Designing a nanobody against a bacterial P-II family nitrogen regulator

Target, the P-II family nitrogen regulator: MKMVTAIIKPFKLDDVREALSAIGVQGVTVTEVKGFGRQKGHTELYRGAEYVVDFLPKVKLELAIDDDVVDQAIEAISSKANTGKIGDGKIFVSPLDQVIRIRTGESGSEAL

Starting nanobody, numbered sequentially along the chain: QVQLQESGGGLVQAGDSLRLSCTTSGSISRIKSMGWFRQAPGEEREFGASILRLGSTFYADSVKGRFTISRDNAKNTVYLQMNSLKAEDTAVYYCAASLGYAIGKAGGYDYWGQGTQVTVSS

Backbone model:
Amino acid sequence: MKMVTAIIKPFKLDDVREALSAIGVQGVTVTEVKGFGRQKGHTELYRGAEYVVDFLPKVKLELAIDDDVVDQAIEAISSKANTGKIGDGKIFVSPLDQVIRIRTGESGSEAL
Amino acid sequence: QVQLQESGGGLVQAGDSLRLSCTTSGSISRIKSMGWFRQAPGEEREFGASILRLGSTFYADSVKGRFTISRDNAKNTVYLQMNSLKAEDTAVYYCAASLGYAIGKAGGYDYWGQGTQVTVSS
């Protein structure tokens, strides 16, 4: 069991969610966050070079999935969230020791 | 420990078609994406097309609608079908493989072929 966490551009959320649904991933939690990046914002000078520094809106998706779904989930997120530009985000994959469905008490893969 | 071998380059006329092949060997089970890049003399390596492990495809705007990337898993081969070729398509074409789901950025690719020359004359 893995937690897949993706930080993506907000306007990509619907496309990513649709792609995850198409591969059978139904439980996705979304959080609005801010990311630090070198995107459009204000300009700073450092050692004579110009840099744009700003916190920008992002969305964080979290999905708990079985190991055999992880590659499909990464591909679905990557293919839909990619613009080829700075700020497309990152995907993190971490192990889960336990997953519990609150309503039923089911645990592990049954709780997904 | 992945080896990539391109083939199918050559000299063609504008408007012609050409199919490039890239055969992979070695430790290929961890490859998550394959891509084609090209480099004209005096220019940086430019993204052309990529295919992810499960079949999603991506194209640079300059080749959309003319180039098609595809894969034959039985032959461990990725193809680039290039149609309606133009003089500006003249370049060395490189096959690349990524362990990390790379799409259009060369820095995300871990293994590279030697390249095959494509020359499109007007």
């Amino acid at each position: 069991m893995k937690m897949v966490t993706a930080i993506i551009k907000p306007f990509k959320l619907d496309d990513v969610r649709e792609a995850l649904s198409a591969i059978g991933v139904q439980g996705v939690t979304v959080t609005e966050v801010k990311g630090f990046g070198r995107q459009k914002g204000h300009t700073e000078l450092y050692r004579g070079a110009e840099y744009v520094v700003d916190f920008l809106p992002k969305v964080k998706l979290e999905l708990a999935i079985d190991d055999d779904v992880v590659d499909q989930a990464i591909e679905a997120i990557s293919s839909k969230a990619n613009t080829g530009k700075i700020g497309d985000g990152k995907i993190f994959v971490s192990p889960l020791d336990q997953v519990i469905r609150i309503r039923t008490g089911e645990s592990g893969s049954e709780a997904l | 420990q992945v080896q990539l071998q391109e083939s199918g380059g050559g000299l063609v006329q504008a408007g012609d078609s050409l199919r490039l092949s890239c055969t992979t060997s070695g430790s290929i089970s961890r490859i998550k994406s394959m891509g084609w890049f090209r480099q004209a003399p005096g220019e940086e390596r430019e993204f052309g097309a990529s295919i992810l492990r499960l079949g999603s495809t991506f194209y640079a705007d300059s080749v959309k609608g003319r180039f098609t990337i595809s894969r034959d898993n039985a032959k461990n081969t990725v193809y680039l079908q290039m149609n309606s070729l133009k003089a500006e398509d003249t370049a060395v074409y490189y096959c690349a493989a990524s362990l990390g789901y790379a799409i259009g950025k060369a820095g995300g690719y871990d293994y590279w072929g030697q390249g095959t020359q494509v020359t499109v004359s007007s």

Nothing here comes from an assay: the structures and all effects on binding are a model's predictions.

1. What happens when the starting nanobody, the first parent, takes Lys32 to Tyr in CDR1, Gly55 to Phe and Ser56 to Thr in CDR2, and Tyr101 to Lys in CDR3? Result: Computed binding goes down. In the parent, Lys32 forms a salt bridge with target Asp71, Gly55 and Ser56 hydrogen-bond to target Glu75, and Tyr101 hydrogen-bonds to Asp71 while resting against target Ile74. The mutant cannot be placed reliably, and no single replacement can be blamed.

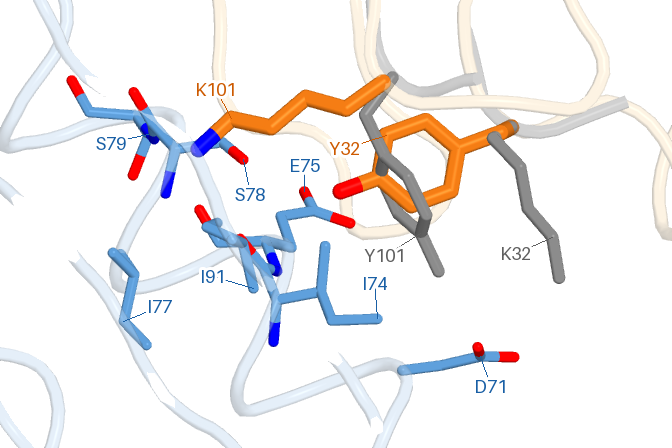
Tyr101 to Lys and Lys32 to Tyr on the parent's pose, with old side chains gray, new ones orange, and target residues, including Asp71 and Ile74, blue. Each close-up shows one of several predicted models, with close polar atoms joined by dashes; the discussion ignores those that don't recur across predictions.

2. How does the nanobody fare with Leu52 to Ile, Arg53 to His and Gly55 to Glu in CDR2, plus Tyr101 to Gln? Result: It is a poorer predicted binder. The parent's Leu52 lies against target Glu75, and its Arg53 pairs with target Asp71. Adding a carboxylate near these acidic residues may be unfavorable, but the mutant's pose is uncertain and the effects cannot be separated.

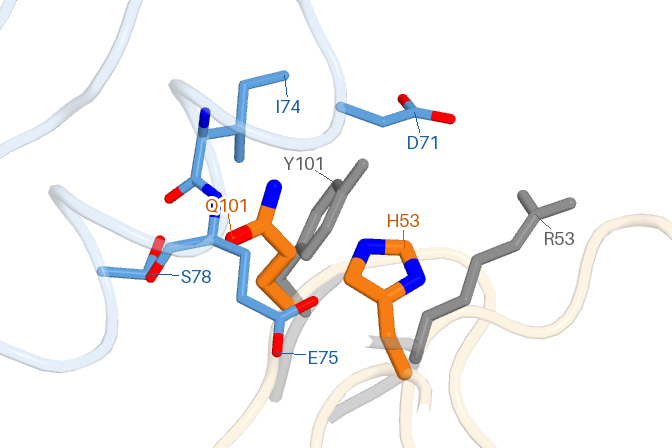
Tyr101 to Gln and Arg53 to His on the parent's pose, near target Asp71, Ile74 and Glu75.

3. What does Ser56 to Tyr do alone? Result: The mutant is less likely to bind, by the model. The small serine hydrogen-bonds to target Glu75, partly through backbone atoms. No dependable pose emerges with tyrosine, whose ring may be too bulky this close to the target helix.

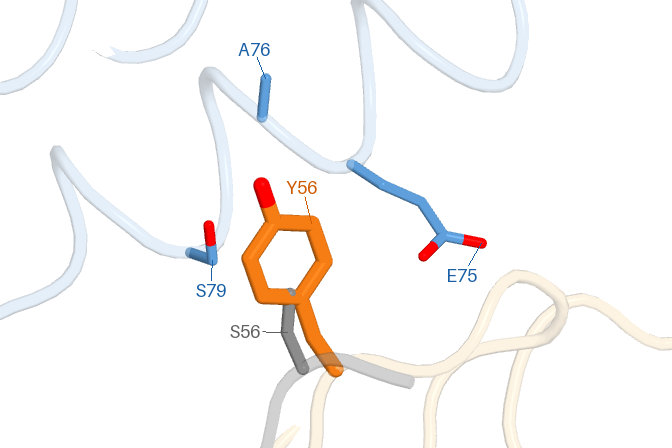
Ser56 to Tyr beside target Glu75, Ala76 and Ser79.

4. What about Tyr101 to Lys by itself? Result: Computed binding falls. Lysine might seem a natural partner for target Asp71, but the model finds no convincing arrangement for this mutant. A flexible, charged chain is probably a poor substitute for the ring that covers the target's nonpolar Ile74.

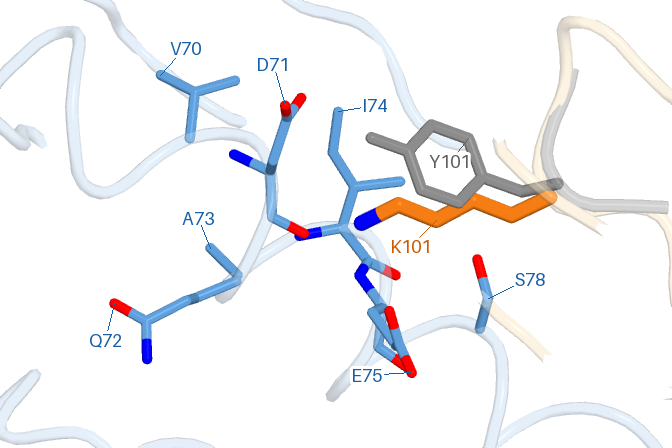
Tyr101 to Lys on the parent's pose, near target Asp71, Ile74 and Glu75.

5. How does Leu54 to Phe, in CDR2, compare with the parent? Result: Computed binding goes up, and this mutant becomes the parent. Like leucine, phenylalanine lies across target Asp71, Gln72 and Glu75 and makes a backbone hydrogen bond to Glu75. Elsewhere, the nanobody's Arg53 gains a backbone hydrogen bond to Glu75 and its Tyr101 now touches that residue, suggesting that the broad ring seats the loops better on the helix.

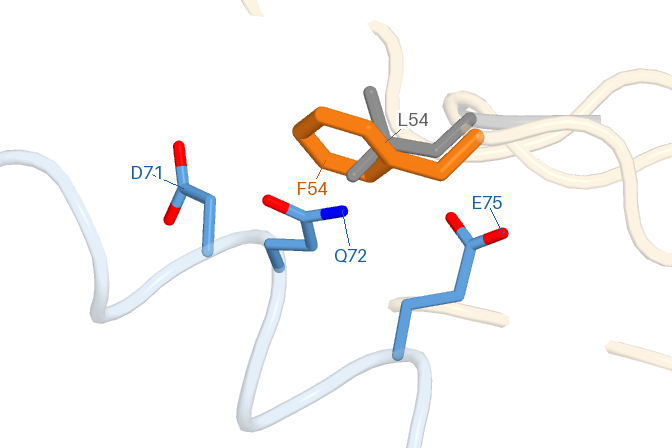
Leu54 to Phe beside target Asp71, Gln72 and Glu75.

6. With Phe54 in place, what is the effect of Ser56 to Asn? Result: Computed binding is about the same, so the parent stays. In this parent, Ser56 only grazes target Glu75 and Ser79, whereas asparagine hydrogen-bonds to Glu75 and rests against Ser79. A compact polar side chain seems to fit, though the closer contacts bring no clear gain.

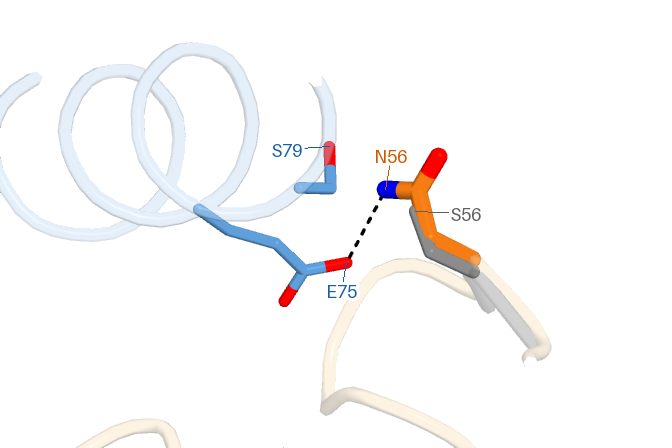
Ser56 to Asn beside target Glu75 and Ser79.

7. What follows from Phe54 to Met? Result: The mutant is a poorer predicted binder. Methionine keeps the backbone hydrogen bond to target Glu75 and the packing against Gln72 and Glu75, but loses touch with Asp71. Its narrow, flexible chain apparently covers less of the helix than the ring does.

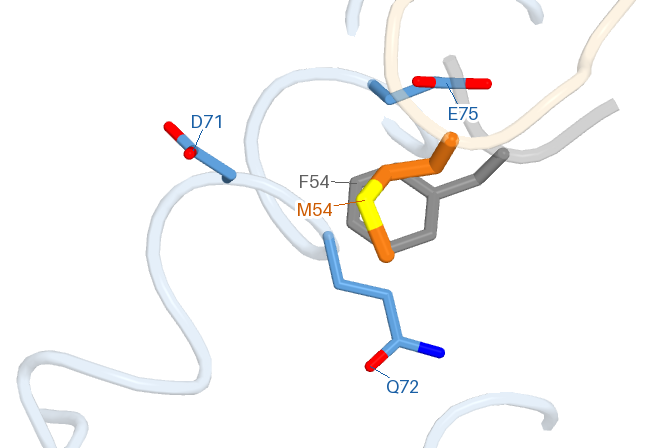
Phe54 to Met beside target Asp71, Gln72 and Glu75.

8. How does the nanobody respond to Tyr101 to Asp? Result: It is far less likely to bind, by the model. Tyrosine hydrogen-bonds to target Asp71 and lies against Ile74 and Glu75, while the mutant has no trustworthy pose. Aspartate probably gives up that packing and brings a negative charge to an already acidic surface.

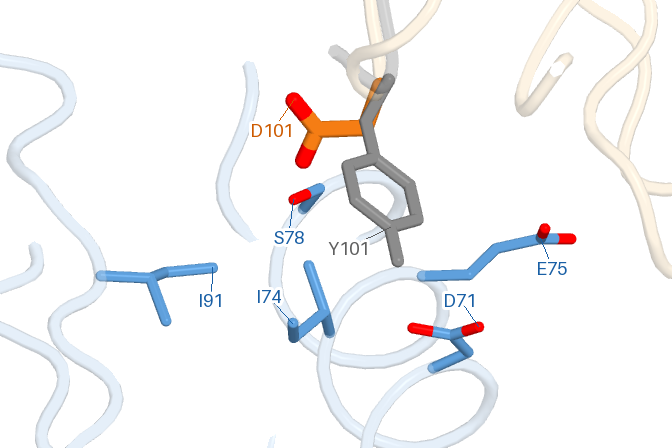
Tyr101 to Asp on the parent's pose, near target Asp71, Ile74 and Glu75.

9. What comes of combining Phe54 to Leu, Ser56 to Gly and Phe58 to Tyr in CDR2 with Ile103 to Val in CDR3? Result: Computed binding drops sharply. In the parent, Phe58 sits against target Ser79 and Ile103 against target Asn82; the mutant's contacts are unresolved. Returning to Leu54 undoes an earlier gain, and a looser glycine or shorter valine may add to the cost, but their shares are unknown.

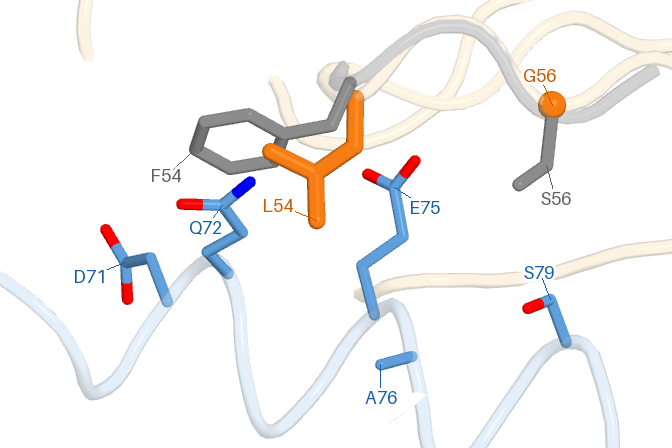
Phe54 to Leu and Ser56 to Gly on the parent's pose, near target Gln72, Glu75 and Ser79.

10. What if Lys32 to Gln, Arg53 to Lys, Gly55 to Ala and Phe58 to Trp are made together? Result: This is a much poorer predicted binder. Glutamine cannot keep the salt bridge from Lys32 to target Asp71, and the other replacements alter residues that meet target Asp71, Glu75 and Ser79. With no reliable pose, the cause remains open.

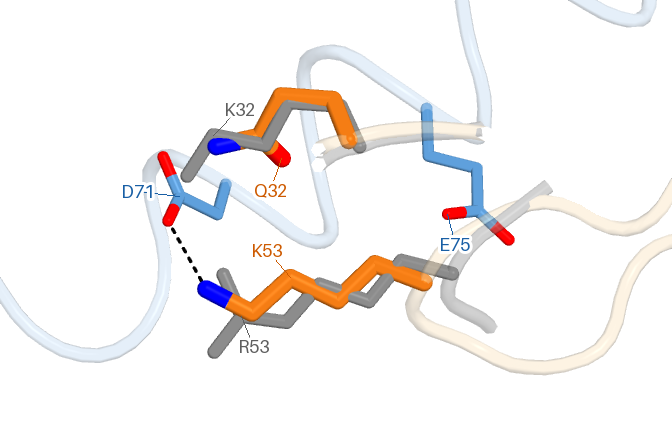
Arg53 to Lys and Lys32 to Gln beside target Asp71 and Glu75.

11. How does a mutant with Phe54 to Asp, Ser56 to Gly, Tyr101 to Thr and Lys105 to Trp perform? Result: By the model, it is much less likely to bind. The rings at 54 and 101 that cover the target helix are gone, as is CDR3's Lys105, which hydrogen-bonds to the backbone of target Gly84. Lost aromatic packing is a plausible cause, though the mutant cannot be positioned with confidence and no replacement is isolated.

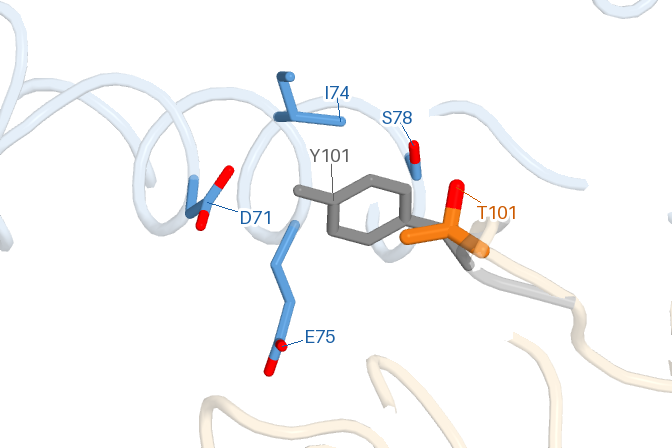
Tyr101 to Thr on the parent's pose, near target Asp71, Ile74 and Glu75.

12. What does Ser56 to Pro do? Result: Computed binding goes down. Proline packs against target Glu75 and Ser79, which the parent's serine only brushes, so the contacts do not explain the loss. Proline may constrain the loop unfavorably, and it cannot donate a hydrogen bond.

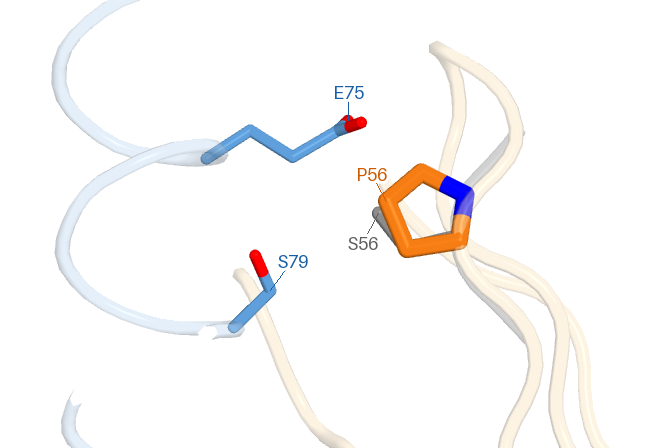
Ser56 to Pro beside target Glu75 and Ser79.

13. What is the effect of Arg53 to Ser alone? Result: The mutant is a far poorer predicted binder. Arginine supplies a salt bridge to target Asp71 and a backbone hydrogen bond to Glu75, and with serine the model settles on no clear pose. The loss could reflect the missing charge or a change in how the loop sits; this mutant does not distinguish them.

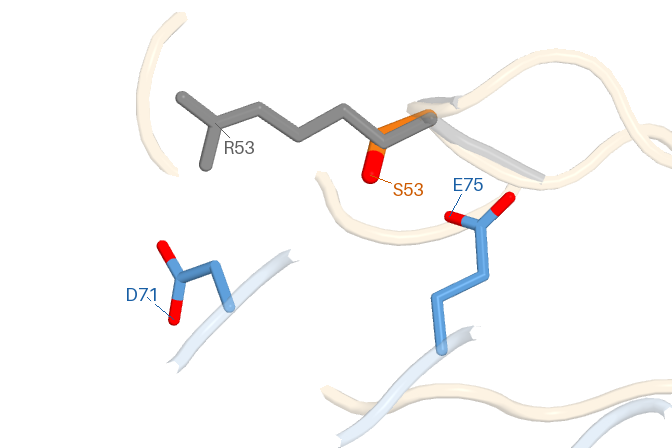
Arg53 to Ser on the parent's pose, near target Asp71 and Glu75.

14. How does Phe54 to Gln fare? Result: Computed binding falls steeply, and the mutant's placement is uncertain. Target Asp71, Gln72 and Glu75 are polar, yet their side chains also offer carbon atoms to pack against. A flat ring probably uses that surface better than a flexible amide can.

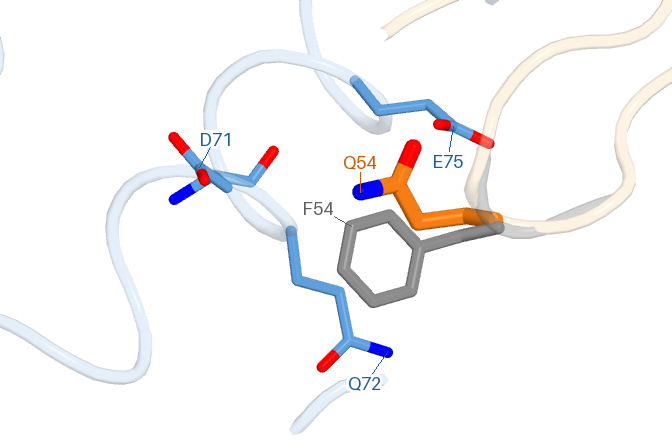
Phe54 to Gln on the parent's pose, near target Asp71, Gln72 and Glu75.

15. What happens with Tyr101 to Phe? Result: The mutant is more likely to bind, by the model, and becomes the parent. Removing the hydroxyl ends the hydrogen bond to target Asp71, but the ring now packs against Asp71 as well as Ile74 and Glu75. The nanobody's Lys32 also gains packing against Asp71. The ring thus appears to be the useful part of residue 101.

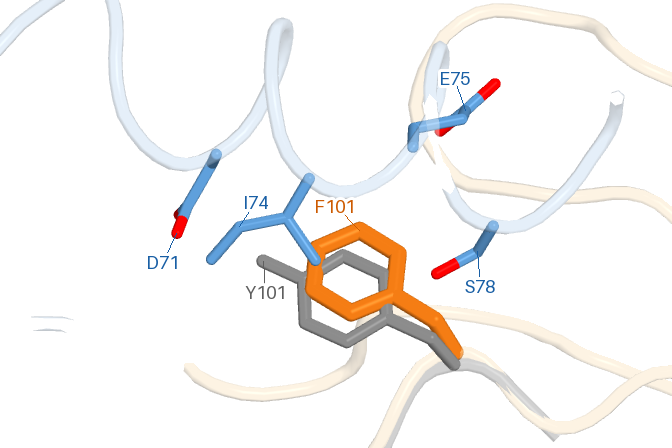
Tyr101 to Phe beside target Asp71, Ile74, Glu75 and Ser78.

16. With Phe101 in place, what does Phe54 to Asp do? Result: It makes a much poorer predicted binder, with no credible pose. Aspartate removes the ring and would put a negative charge beside target Asp71 and Glu75, so lost packing and repulsion probably both contribute.

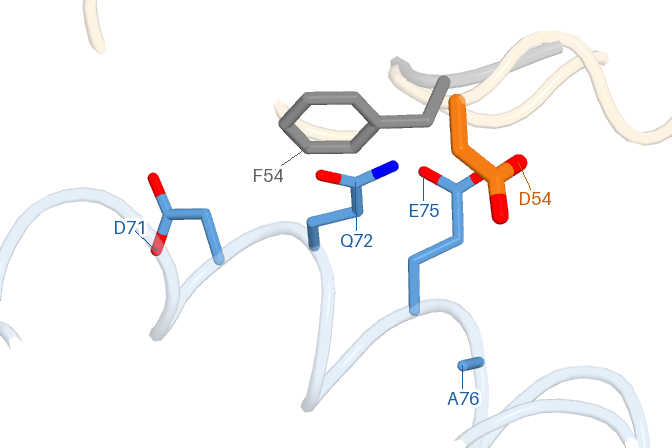
Phe54 to Asp on the parent's pose, near target Asp71, Gln72 and Glu75.

17. What comes of Arg53 to Asn, Gly55 to Asn, Ser56 to Asn and Lys105 to His together? Result: Computed binding goes up, and all these replacements are kept. Asn53 loses the salt bridge to target Asp71 but retains the backbone hydrogen bond to target Glu75. Asn55 gives up glycine's backbone bond and scarcely reaches Glu75. Asn56 hydrogen-bonds to Glu75, as Ser56 does in this parent, and trades serine's backbone bond for packing against target Ser79. His105 loses lysine's hold on target Gly84 and finds no lasting partner. These contacts do not explain the gain, and no single replacement can take the credit.

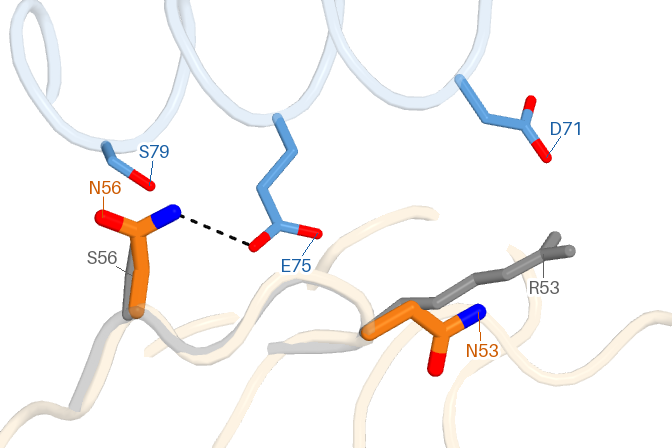
Ser56 to Asn and Arg53 to Asn beside target Asp71, Glu75 and Ser79.

The best design overall carries Asn53, Phe54, Asn55, Asn56, Phe101 and His105. It is a far better predicted binder than the starting nanobody, with moderate confidence in its modelled interface.

Final nanobody: QVQLQESGGGLVQAGDSLRLSCTTSGSISRIKSMGWFRQAPGEEREFGASILNFNNTFYADSVKGRFTISRDNAKNTVYLQMNSLKAEDTAVYYCAASLGFAIGHAGGYDYWGQGTQVTVSS

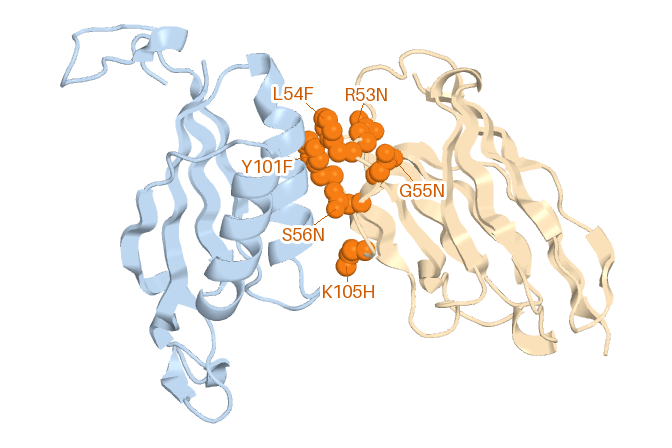
The whole final complex, with the target pale blue, the nanobody pale orange, and side chains that differ from the start as orange spheres.

The predictions favor a binder that lays aromatic rings on the target's helical surface at Asp71, Gln72, Ile74 and Glu75. Phenylalanine is the best residue tried at nanobody positions 54 and 101, each supported by single replacements. Around these rings, the favored design pairs Lys32 with target Asp71 and hydrogen-bonds to target Glu75 from positions 53, 54 and 56, with a compact polar serine or asparagine suiting 56. The nanobody's hydrophobic Leu52, Phe58 and Ile103 meet target Glu75, Ser79 and Asn82 respectively, though neither they nor Lys32 are tested alone.

The predictions argue against charged residues at 101, against aspartate, glutamine or a nonaromatic hydrophobic chain at 54, and against tyrosine or proline at 56. At 53, serine alone is costly while asparagine is accommodated alongside other replacements, so that salt bridge is not always needed. Although the site is acidic, the clearest computed gains come from nonpolar rings packed against it.